# Tuning a nanobody against a DUF2007 protein

The starting design is a 120-residue nanobody that sits against a largely helical face of a DUF2007 domain-containing protein from Caproiciproducens galactitolivorans.

Target sequence: MEPWSRSEVYVGYSNSTFQDICSLFEVNKIAYDYHVENQFSGMGRMQDRMAVTRENPDFENLYTIYVAKPDLKQAKRILEQANIQ

Starting nanobody: QVQLVESGGGLVQAGGSLRLSCAASGSTSGLSLMGWYRQAPGKQREVVATSFRSGIKYYADSVKGRFTISRDNDKNTVDLQMNNLKPEDTADYYCRAEVLLGIASREAYWGQGTQVTVSS

The two are predicted to dock like this:
Amino acid sequence: MEPWSRSEVYVGYSNSTFQDICSLFEVNKIAYDYHVENQFSGMGRMQDRMAVTRENPDFENLYTIYVAKPDLKQAKRILEQANIQ
Amino acid sequence: QVQLVESGGGLVQAGGSLRLSCAASGSTSGLSLMGWYRQAPGKQREVVATSFRSGIKYYADSVKGRFTISRDNDKNTVDLQMNNLKPEDTADYYCRAEVLLGIASREAYWGQGTQVTVSS
């Protein structure tokens, strides 16, 4: 899915919420893409990254979910019905 | 590997109720979604209701207000209470579960199904 043809529908740090949204979109036959960015990967030594991860476990990864622009309204409705966001 | 065993299907008159139950066993660490799908003759399998470990629930529009999904995370069971049943609810009902494998990866498991027949 090309970046100019898609919209962000969710951004957050919870892996379980990210996975739940992916599953919800699959069961509703909504095509989606995602990106996972490790917030600590730009740090130097692995020992420093492991220490920061241990101290900040809830912020290690940022999860972004995208849907096609025509699907954005439906995708947001699904999330509202599931009380996500 | 996860095994899913359904129970509670049967024949019921329109307006009646049934309760389906599904128990998961085996390698259930990482179990996230448990839910119910159905397939009527000549139709594609469709989602009925899903329950996540977090307590998030989802229902298909056709069953909202009539069906209630409930989950016991300690027993790894998911139940579907079906009230005010209609002939169009007649289908094979399948339990489905997802197990988290990685940060963006899941594996699905299916039960063998239980038949629900709603007579007019």

Residues are numbered sequentially along each chain, without an antibody numbering scheme. The nanobody's CDR2 loop covers the target's Asp20, Ser23, Leu24 and Asn28 and reaches Ala82 and Ile84. CDR3 hydrogen-bonds along the same helix, from Asn15 to Glu26, and extends to a strand carrying Tyr34 and Val36. Framework residue Val47 rests on target Val27.

All structures and binding effects here come from computation rather than measurement. Substitutions are always in the nanobody, and each variant is built on and compared with the baseline, the best design so far.

## 1. T50S and R106I

Problem: Thr50 in CDR2 grazes target Leu24. Arg106 in CDR3 hydrogen-bonds to target Gln19, Ser23 and Tyr32 and forms a salt bridge with Glu26. What do serine and isoleucine do here?

Solution: Predicted binding is much weaker, with no reliable placement on the target. Isoleucine cannot supply arginine's polar bonds, a likely cause, though T50S may contribute.

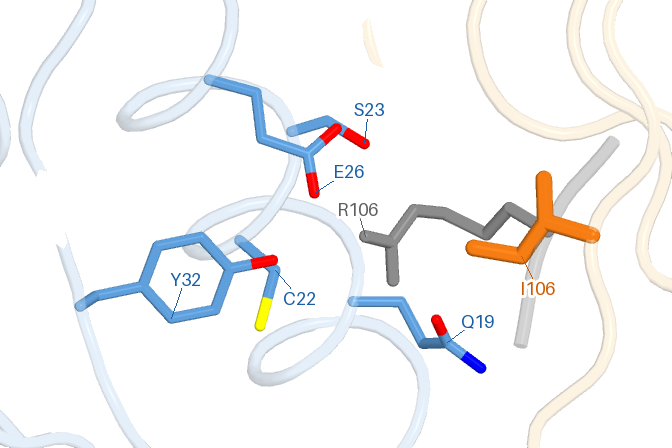
R106I overlaid on the baseline pose near target Gln19, Ser23 and Glu26, with the old side chain gray, the new one orange and target residues blue. In every panel, a dashed line is a polar contact in that particular model; the text follows the consensus of the predictions, so the two can differ.

## 2. G102R

Problem: Gly102 in CDR3 hydrogen-bonds to target Gln19 through its backbone. Can the position carry an arginine?

Solution: The variant is a far poorer predicted binder, and its pose is uncertain. Glycine allows backbone angles that other residues resist, so the loop may need it to keep its shape.

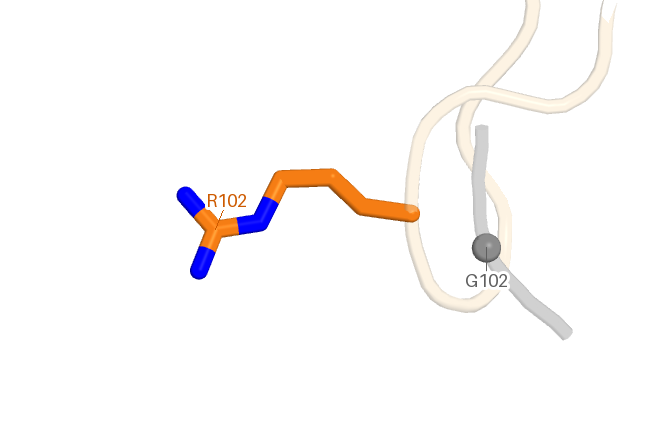
G102R overlaid on the baseline pose, with no target residue close enough to draw.

## 3. Y58L and A104Y

Problem: Tyr58 in CDR2 lies against target Leu24 and Asn28, hydrogen-bonding to the latter. Ala104 in CDR3 nestles against target Phe18 and Tyr34. What if the first shrinks and the second grows?

Solution: Predicted affinity is much lower, and no convincing complex forms. Leucine lacks the ring and hydroxyl, while tyrosine may crowd alanine's niche. Either could be responsible.

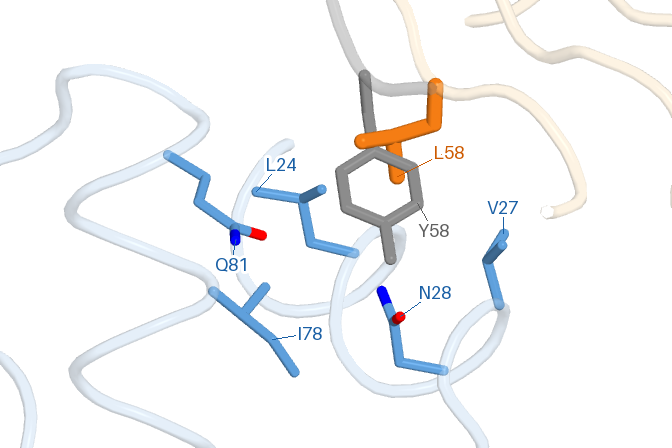
Y58L with target Leu24, Asn28 and Gln81.

## 4. I56K and R106Q

Problem: Ile56 in CDR2 touches target Asp20, Ala82 and Ile84, while Arg106 holds its hydrogen bonds and the bridge to target Glu26. How do lysine and glutamine compare?

Solution: Predicted binding is far weaker, with no dependable pose. Glutamine can hydrogen-bond but is shorter than arginine and uncharged, and lysine brings charge to a partly nonpolar patch. Their effects cannot be separated.

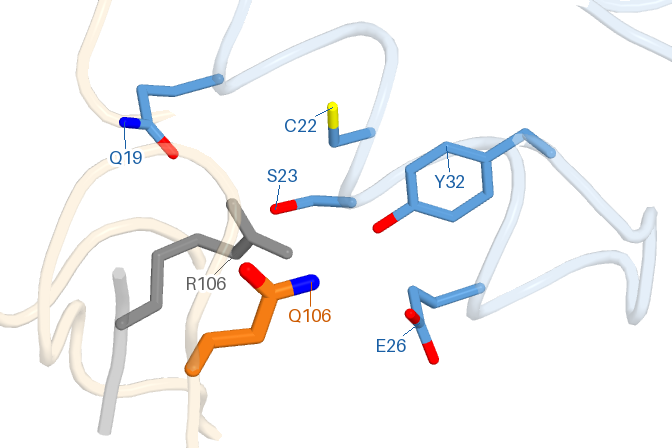
R106Q with target Gln19, Ser23, Glu26 and Tyr32.

## 5. F52Y

Problem: Phe52 in CDR2 lies across target Asp20, Ser23 and Leu24. What does adding a hydroxyl do?

Solution: This is a better predicted binder, and it becomes the baseline. Tyr52 keeps the ring's contacts and hydrogen-bonds to target Ser23 and the backbone of Leu24. Elsewhere, Tyr58 meets target Gln81, and the Ser105 backbone bonds to target Gln19. The gain probably comes from adding polar bonds without sacrificing packing.

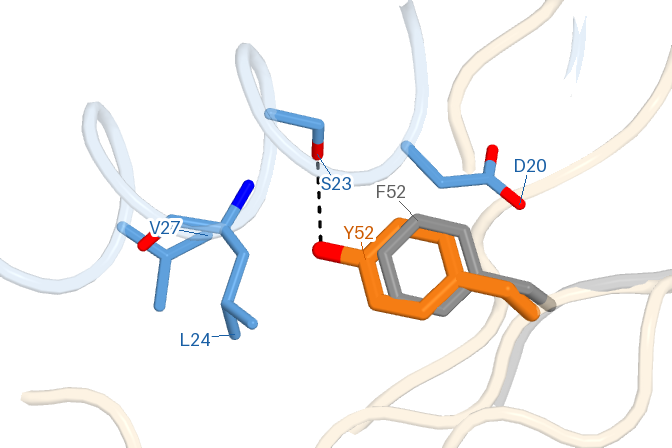
F52Y with target Asp20, Ser23 and Leu24.

## 6. L33M and L100I

Problem: Leu33 in CDR1 only brushes target Ser23 and Val27, and Leu100 in CDR3 leans on target Gln19. Do conservative swaps matter here?

Solution: Predicted affinity is higher, so both substitutions join the baseline. Each new residue touches what its predecessor did. Arg106 now rests against target Cys22 and Ser23, although hydrogen bonds from Ser32, Ser105 and Tyr52 (to the target's Leu24 backbone) disappear. The loops may settle more snugly, but the contacts do not clearly explain the gain or assign it to either substitution.

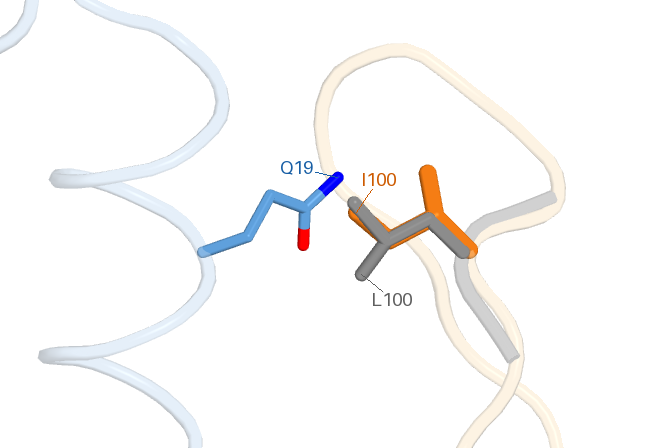
L100I with target Gln19.

## 7. S54T and E98Y

Problem: Ser54 in CDR2 hydrogen-bonds to target Asp20. Glu98 in CDR3 hydrogen-bonds to target Ser23 but sits near the like-charged Glu26. What happens with threonine and tyrosine?

Solution: Predicted binding is much weaker. Thr54 keeps the Asp20 bond, and Tyr98 touches Ser23 and bonds to Glu26. However, Arg106 loses its packing against target Gln19, Cys22 and Ser23. Glu98 may help position that arginine, though S54T could share the blame.

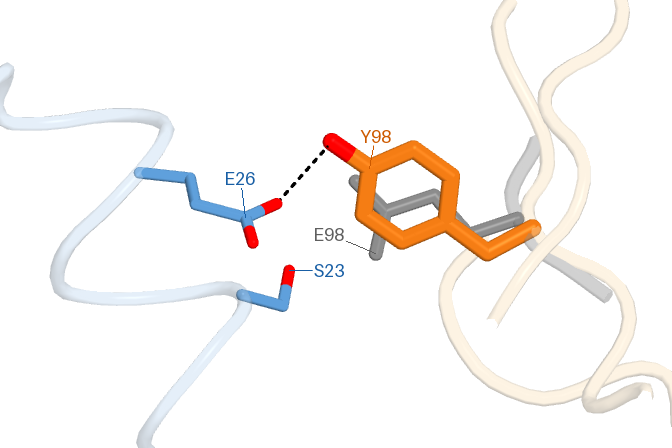
E98Y with target Ser23 and Glu26.

## 8. Y52V and I103F

Problem: Tyr52 covers target Asp20, Ser23 and Leu24, bonding to Ser23. Ile103 in CDR3 touches target Tyr63, and its backbone bonds to target Asn15 and Gln19. Can one position give up a ring while the other gains one?

Solution: The result is a much poorer predicted binder that finds no trustworthy pose. Valine has neither tyrosine's reach nor its hydroxyl, which makes Y52V a plausible cause, but I103F is not tested alone.

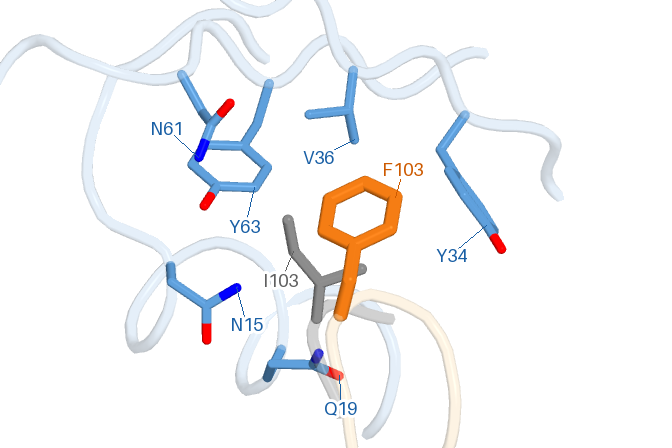
I103F with target Asn15, Gln19, Val36 and Tyr63.

## 9. T50W and I103S

Problem: Thr50 now contacts target Val27, and Ile103 lies against target Tyr63. How do a bulky tryptophan and a small serine fare in their places?

Solution: Predicted affinity is far lower, and the binding position is unresolved. Tryptophan may not fit at 50, or serine may offer too little nonpolar surface at 103.

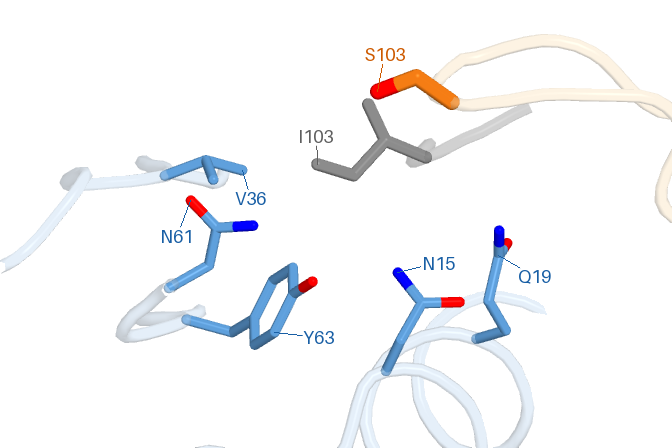
I103S overlaid on the baseline pose near target Asn15, Gln19, Val36 and Tyr63.

## 10. M33L and R106L

Problem: Met33 skims target Ser23 and Val27. Arg106 lies along target Gln19, Cys22 and Ser23, with a hydrogen bond to Gln19 and a salt bridge to Glu26. Does leucine suit both positions?

Solution: Predicted binding is much weaker, without a credible pose. Earlier baselines dock well with Leu33, so suspicion falls mainly on losing arginine's charge and reach.

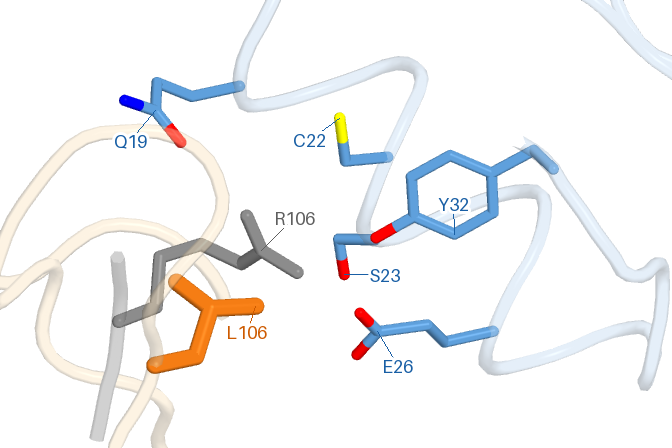
R106L with target Gln19, Cys22, Ser23 and Glu26.

## 11. K57Q and S105T

Problem: Lys57 in CDR2 grazes target Gln81 and Ala82, and Ser105 in CDR3 grazes target Gln19. What do glutamine and threonine change?

Solution: Predicted affinity is about the same, and the baseline stays. Gln57 makes no consistent contact, Thr105 remains marginal, and Thr50 loses touch with target Val27. Both substituted side chains seem peripheral.

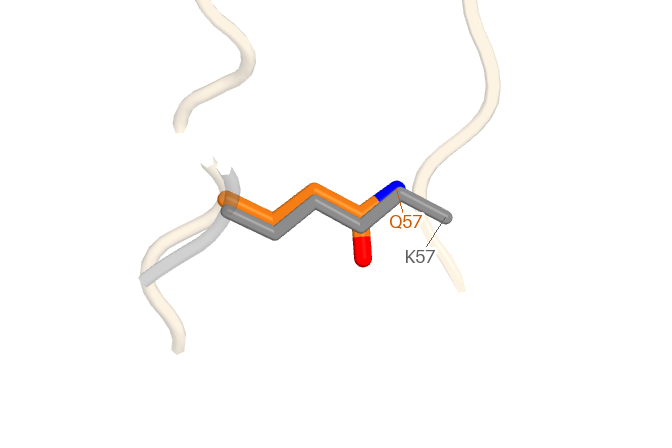
K57Q, with no target residue near enough to show.

## 12. I100M

Problem: Ile100 rests against target Gln19. Does a longer, unbranched methionine make a difference?

Solution: Predicted binding is essentially unchanged, so Ile100 stays. Met100 makes the same contact, while Arg106 slips off target Cys22. Either nonpolar side chain appears able to cover the glutamine.

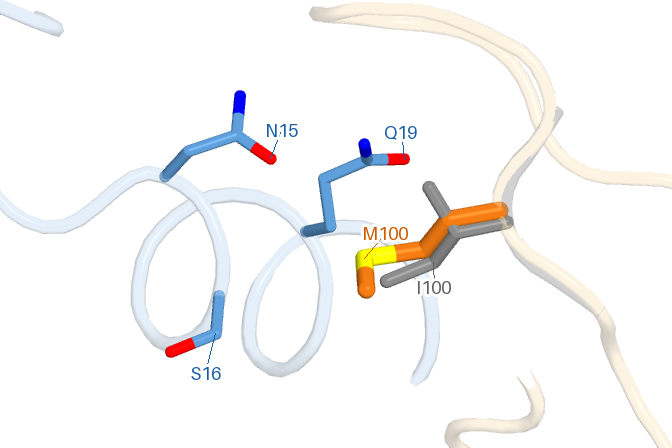
I100M with target Asn15, Ser16 and Gln19.

## 13. I56W

Problem: Ile56 touches target Asp20, Ala82 and Ile84. What does a tryptophan do in this space?

Solution: The variant is a comparable predicted binder and is not kept. Trp56 spreads over target Thr17, Asp20, Ile21, Leu24 and Ala82 and hydrogen-bonds to Asn83. Losing the bond between Ser54 and target Asp20 may offset the wider footprint.

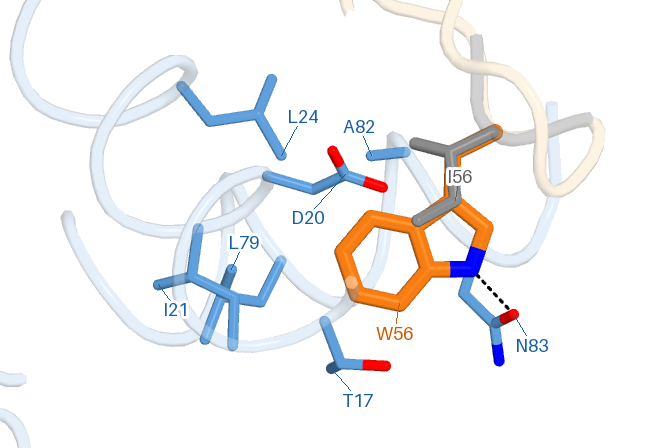
I56W with target Asp20, Ile21, Leu24, Ala82 and Asn83.

## 14. K57M and A104V

Problem: Lys57 sits at the fringe of target Gln81 and Ala82, and Ala104 meets target Phe18 and Tyr34. What follows from making both more hydrophobic?

Solution: Predicted affinity holds level, leaving the baseline in place. Met57 has no lasting contact, Val104 keeps alanine's partners, and Ile56 leaves target Asp20. The niche at 104 apparently accepts a slightly larger residue.

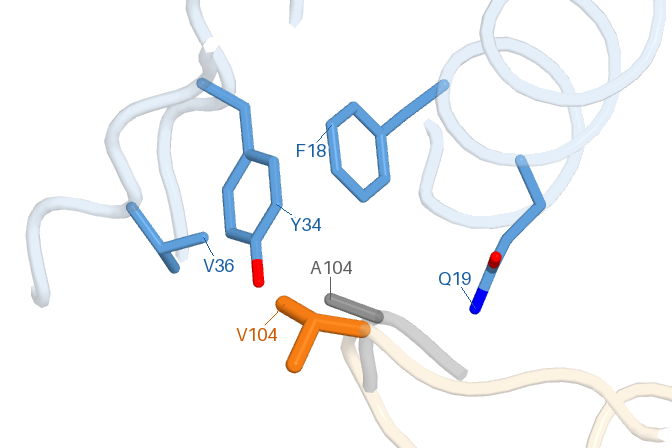
A104V with target Phe18 and Tyr34.

## 15. Y58W and Y59R

Problem: Tyr58 contacts target Leu24, Asn28, Ile78 and Gln81, hydrogen-bonding to Asn28. Its CDR2 neighbor Tyr59 bonds to Gln81 through the backbone. How do tryptophan and arginine perform?

Solution: Predicted binding is stronger, and the pair enters the baseline. Trp58 lies against Leu24, Asn28 and Gln81 and hydrogen-bonds to Gln81, while Arg59 makes no persistent contact. Tyr52 regains its bond to the target's Leu24 backbone, and Ile56 leaves target Ala82. The broad indole ring may suit this mixed polar and nonpolar surface, though neither substitution is isolated.

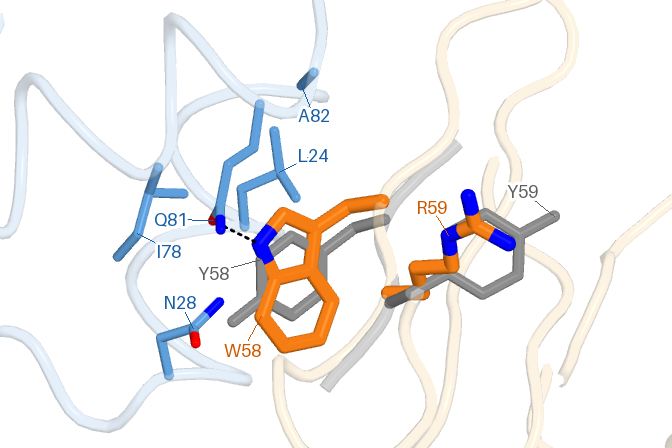
Y58W and Y59R with target Leu24, Asn28, Ile78 and Gln81.

## 16. E98T and A104P

Problem: Glu98 bonds to target Ser23, and Ala104 sits against target Phe18 and Tyr34. How does CDR3 respond to threonine and proline?

Solution: This variant is a far poorer predicted binder. Thr98 falls out of regular contact, and Pro104 touches target Cys22 and Tyr34. Ile103 trades its backbone bonds to target Asn15 and Gln19 for one to Tyr34. The loop seems to shift, through proline's rigidity, the missing glutamate or both.

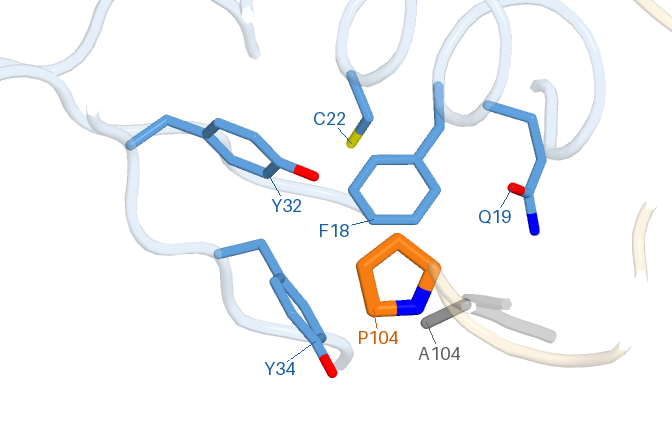
A104P with target Phe18, Cys22 and Tyr34.

## 17. I56S and I103W

Problem: Ile56 touches target Asp20 and Ile84. Ile103 touches target Tyr63, with backbone bonds to Asn15 and Gln19. What if they become serine and tryptophan?

Solution: Predicted affinity is similar, and the baseline stands. Ser56 bonds to the backbone of target Ala82, and Trp103 keeps the backbone bonds while meeting target Val36. Ser54 and Trp58 lose their hydrogen bonds, so gains and losses may cancel. Bulk at 103 alone seems unlikely to explain variant 8.

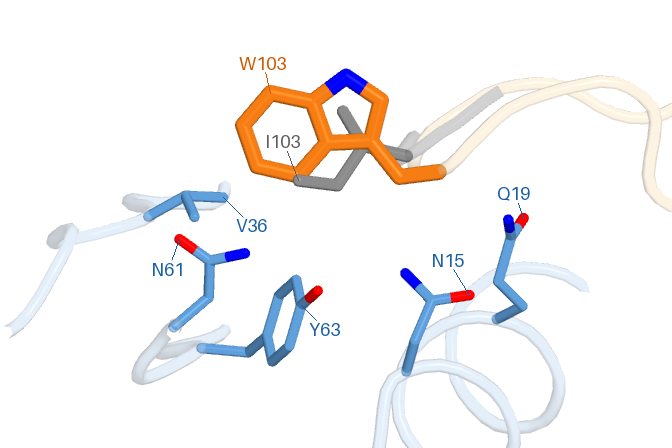
I103W with target Asn15, Gln19, Val36 and Tyr63.

## 18. S105R

Problem: Ser105 makes only glancing contact with target Gln19. Does a long, charged side chain alter that?

Solution: Predicted binding hardly moves, so serine stays. Arg105 is just as marginal, probably because this position faces solvent.

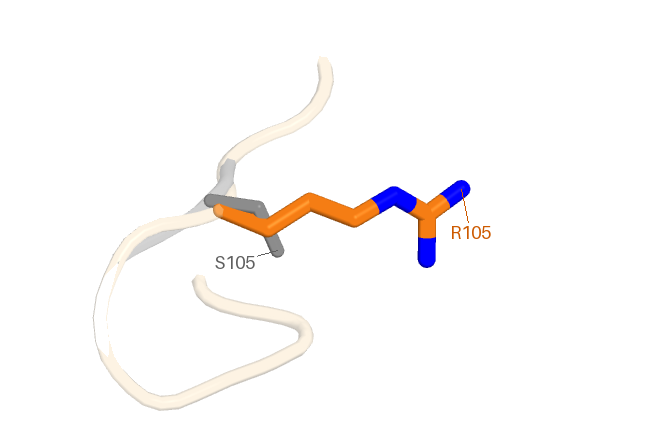
S105R, with no target residue within drawing range.

## 19. E98L

Problem: Glu98 hydrogen-bonds to target Ser23 while close to the negative Glu26. What does an uncharged leucine do on its own?

Solution: Predicted affinity is much lower. Leu98 touches Ser23 but cannot hydrogen-bond to it, and Tyr52 loses its bonds to target Ser23 and Leu24. Glutamate seems to support a polar network worth more than any repulsion costs, consistent with variants 7 and 16.

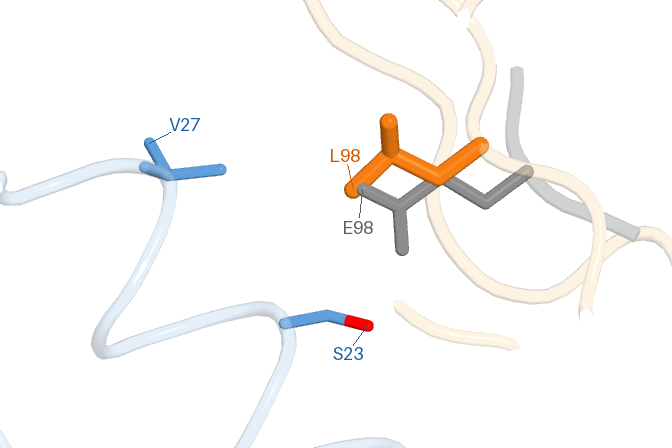
E98L with target Ser23 and Val27.

## What this target wants

The best design is variant 15, carrying L33M, F52Y, L100I, Y58W and Y59R. It is a far better predicted binder than the start, with a confidently modelled interface that includes a salt bridge from framework Asp61 to target Arg77.

Final nanobody: QVQLVESGGGLVQAGGSLRLSCAASGSTSGLSMMGWYRQAPGKQREVVATSYRSGIKWRADSVKGRFTISRDNDKNTVDLQMNNLKPEDTADYYCRAEVILGIASREAYWGQGTQVTVSS

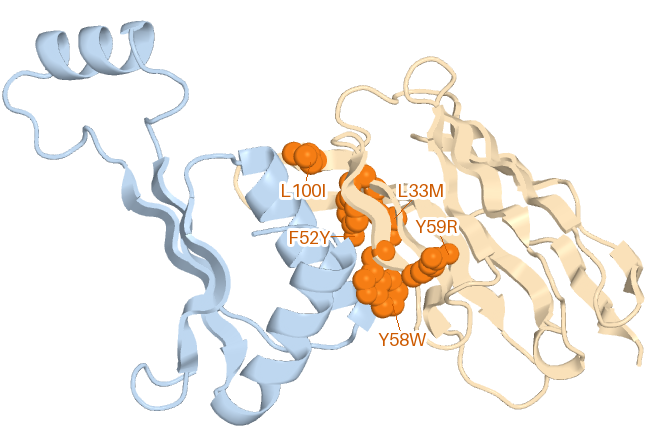
The final complex, with the target pale blue, the nanobody pale orange and side chains that differ from the start as orange spheres.

In CDR2, the predictions favor hydrogen-bonding aromatics: Tyr52 over target Ser23 and Leu24, and Trp58, introduced alongside Arg59, between target Leu24, Asn28 and Gln81.

In CDR3, they favor Glu98 at target Ser23 and Arg106 reaching target Glu26, although the arginine is only ever replaced alongside another substitution. They also favor Gly102 and a loop shape that preserves backbone bonds to target Asn15 and Gln19, with nonpolar residues at 100 and 103 and alanine or valine at 104. Positions 57 and 105 tolerate change, and 56 accepts serine or tryptophan, all without predicted gain.

The predictions argue against replacing Glu98 merely to relieve a like charge, and against arginine at 102. On the less certain evidence of paired substitutions, they also disfavor removing Arg106 or the rings at 52 and 58, and placing tryptophan at 50 or tyrosine or proline at 104.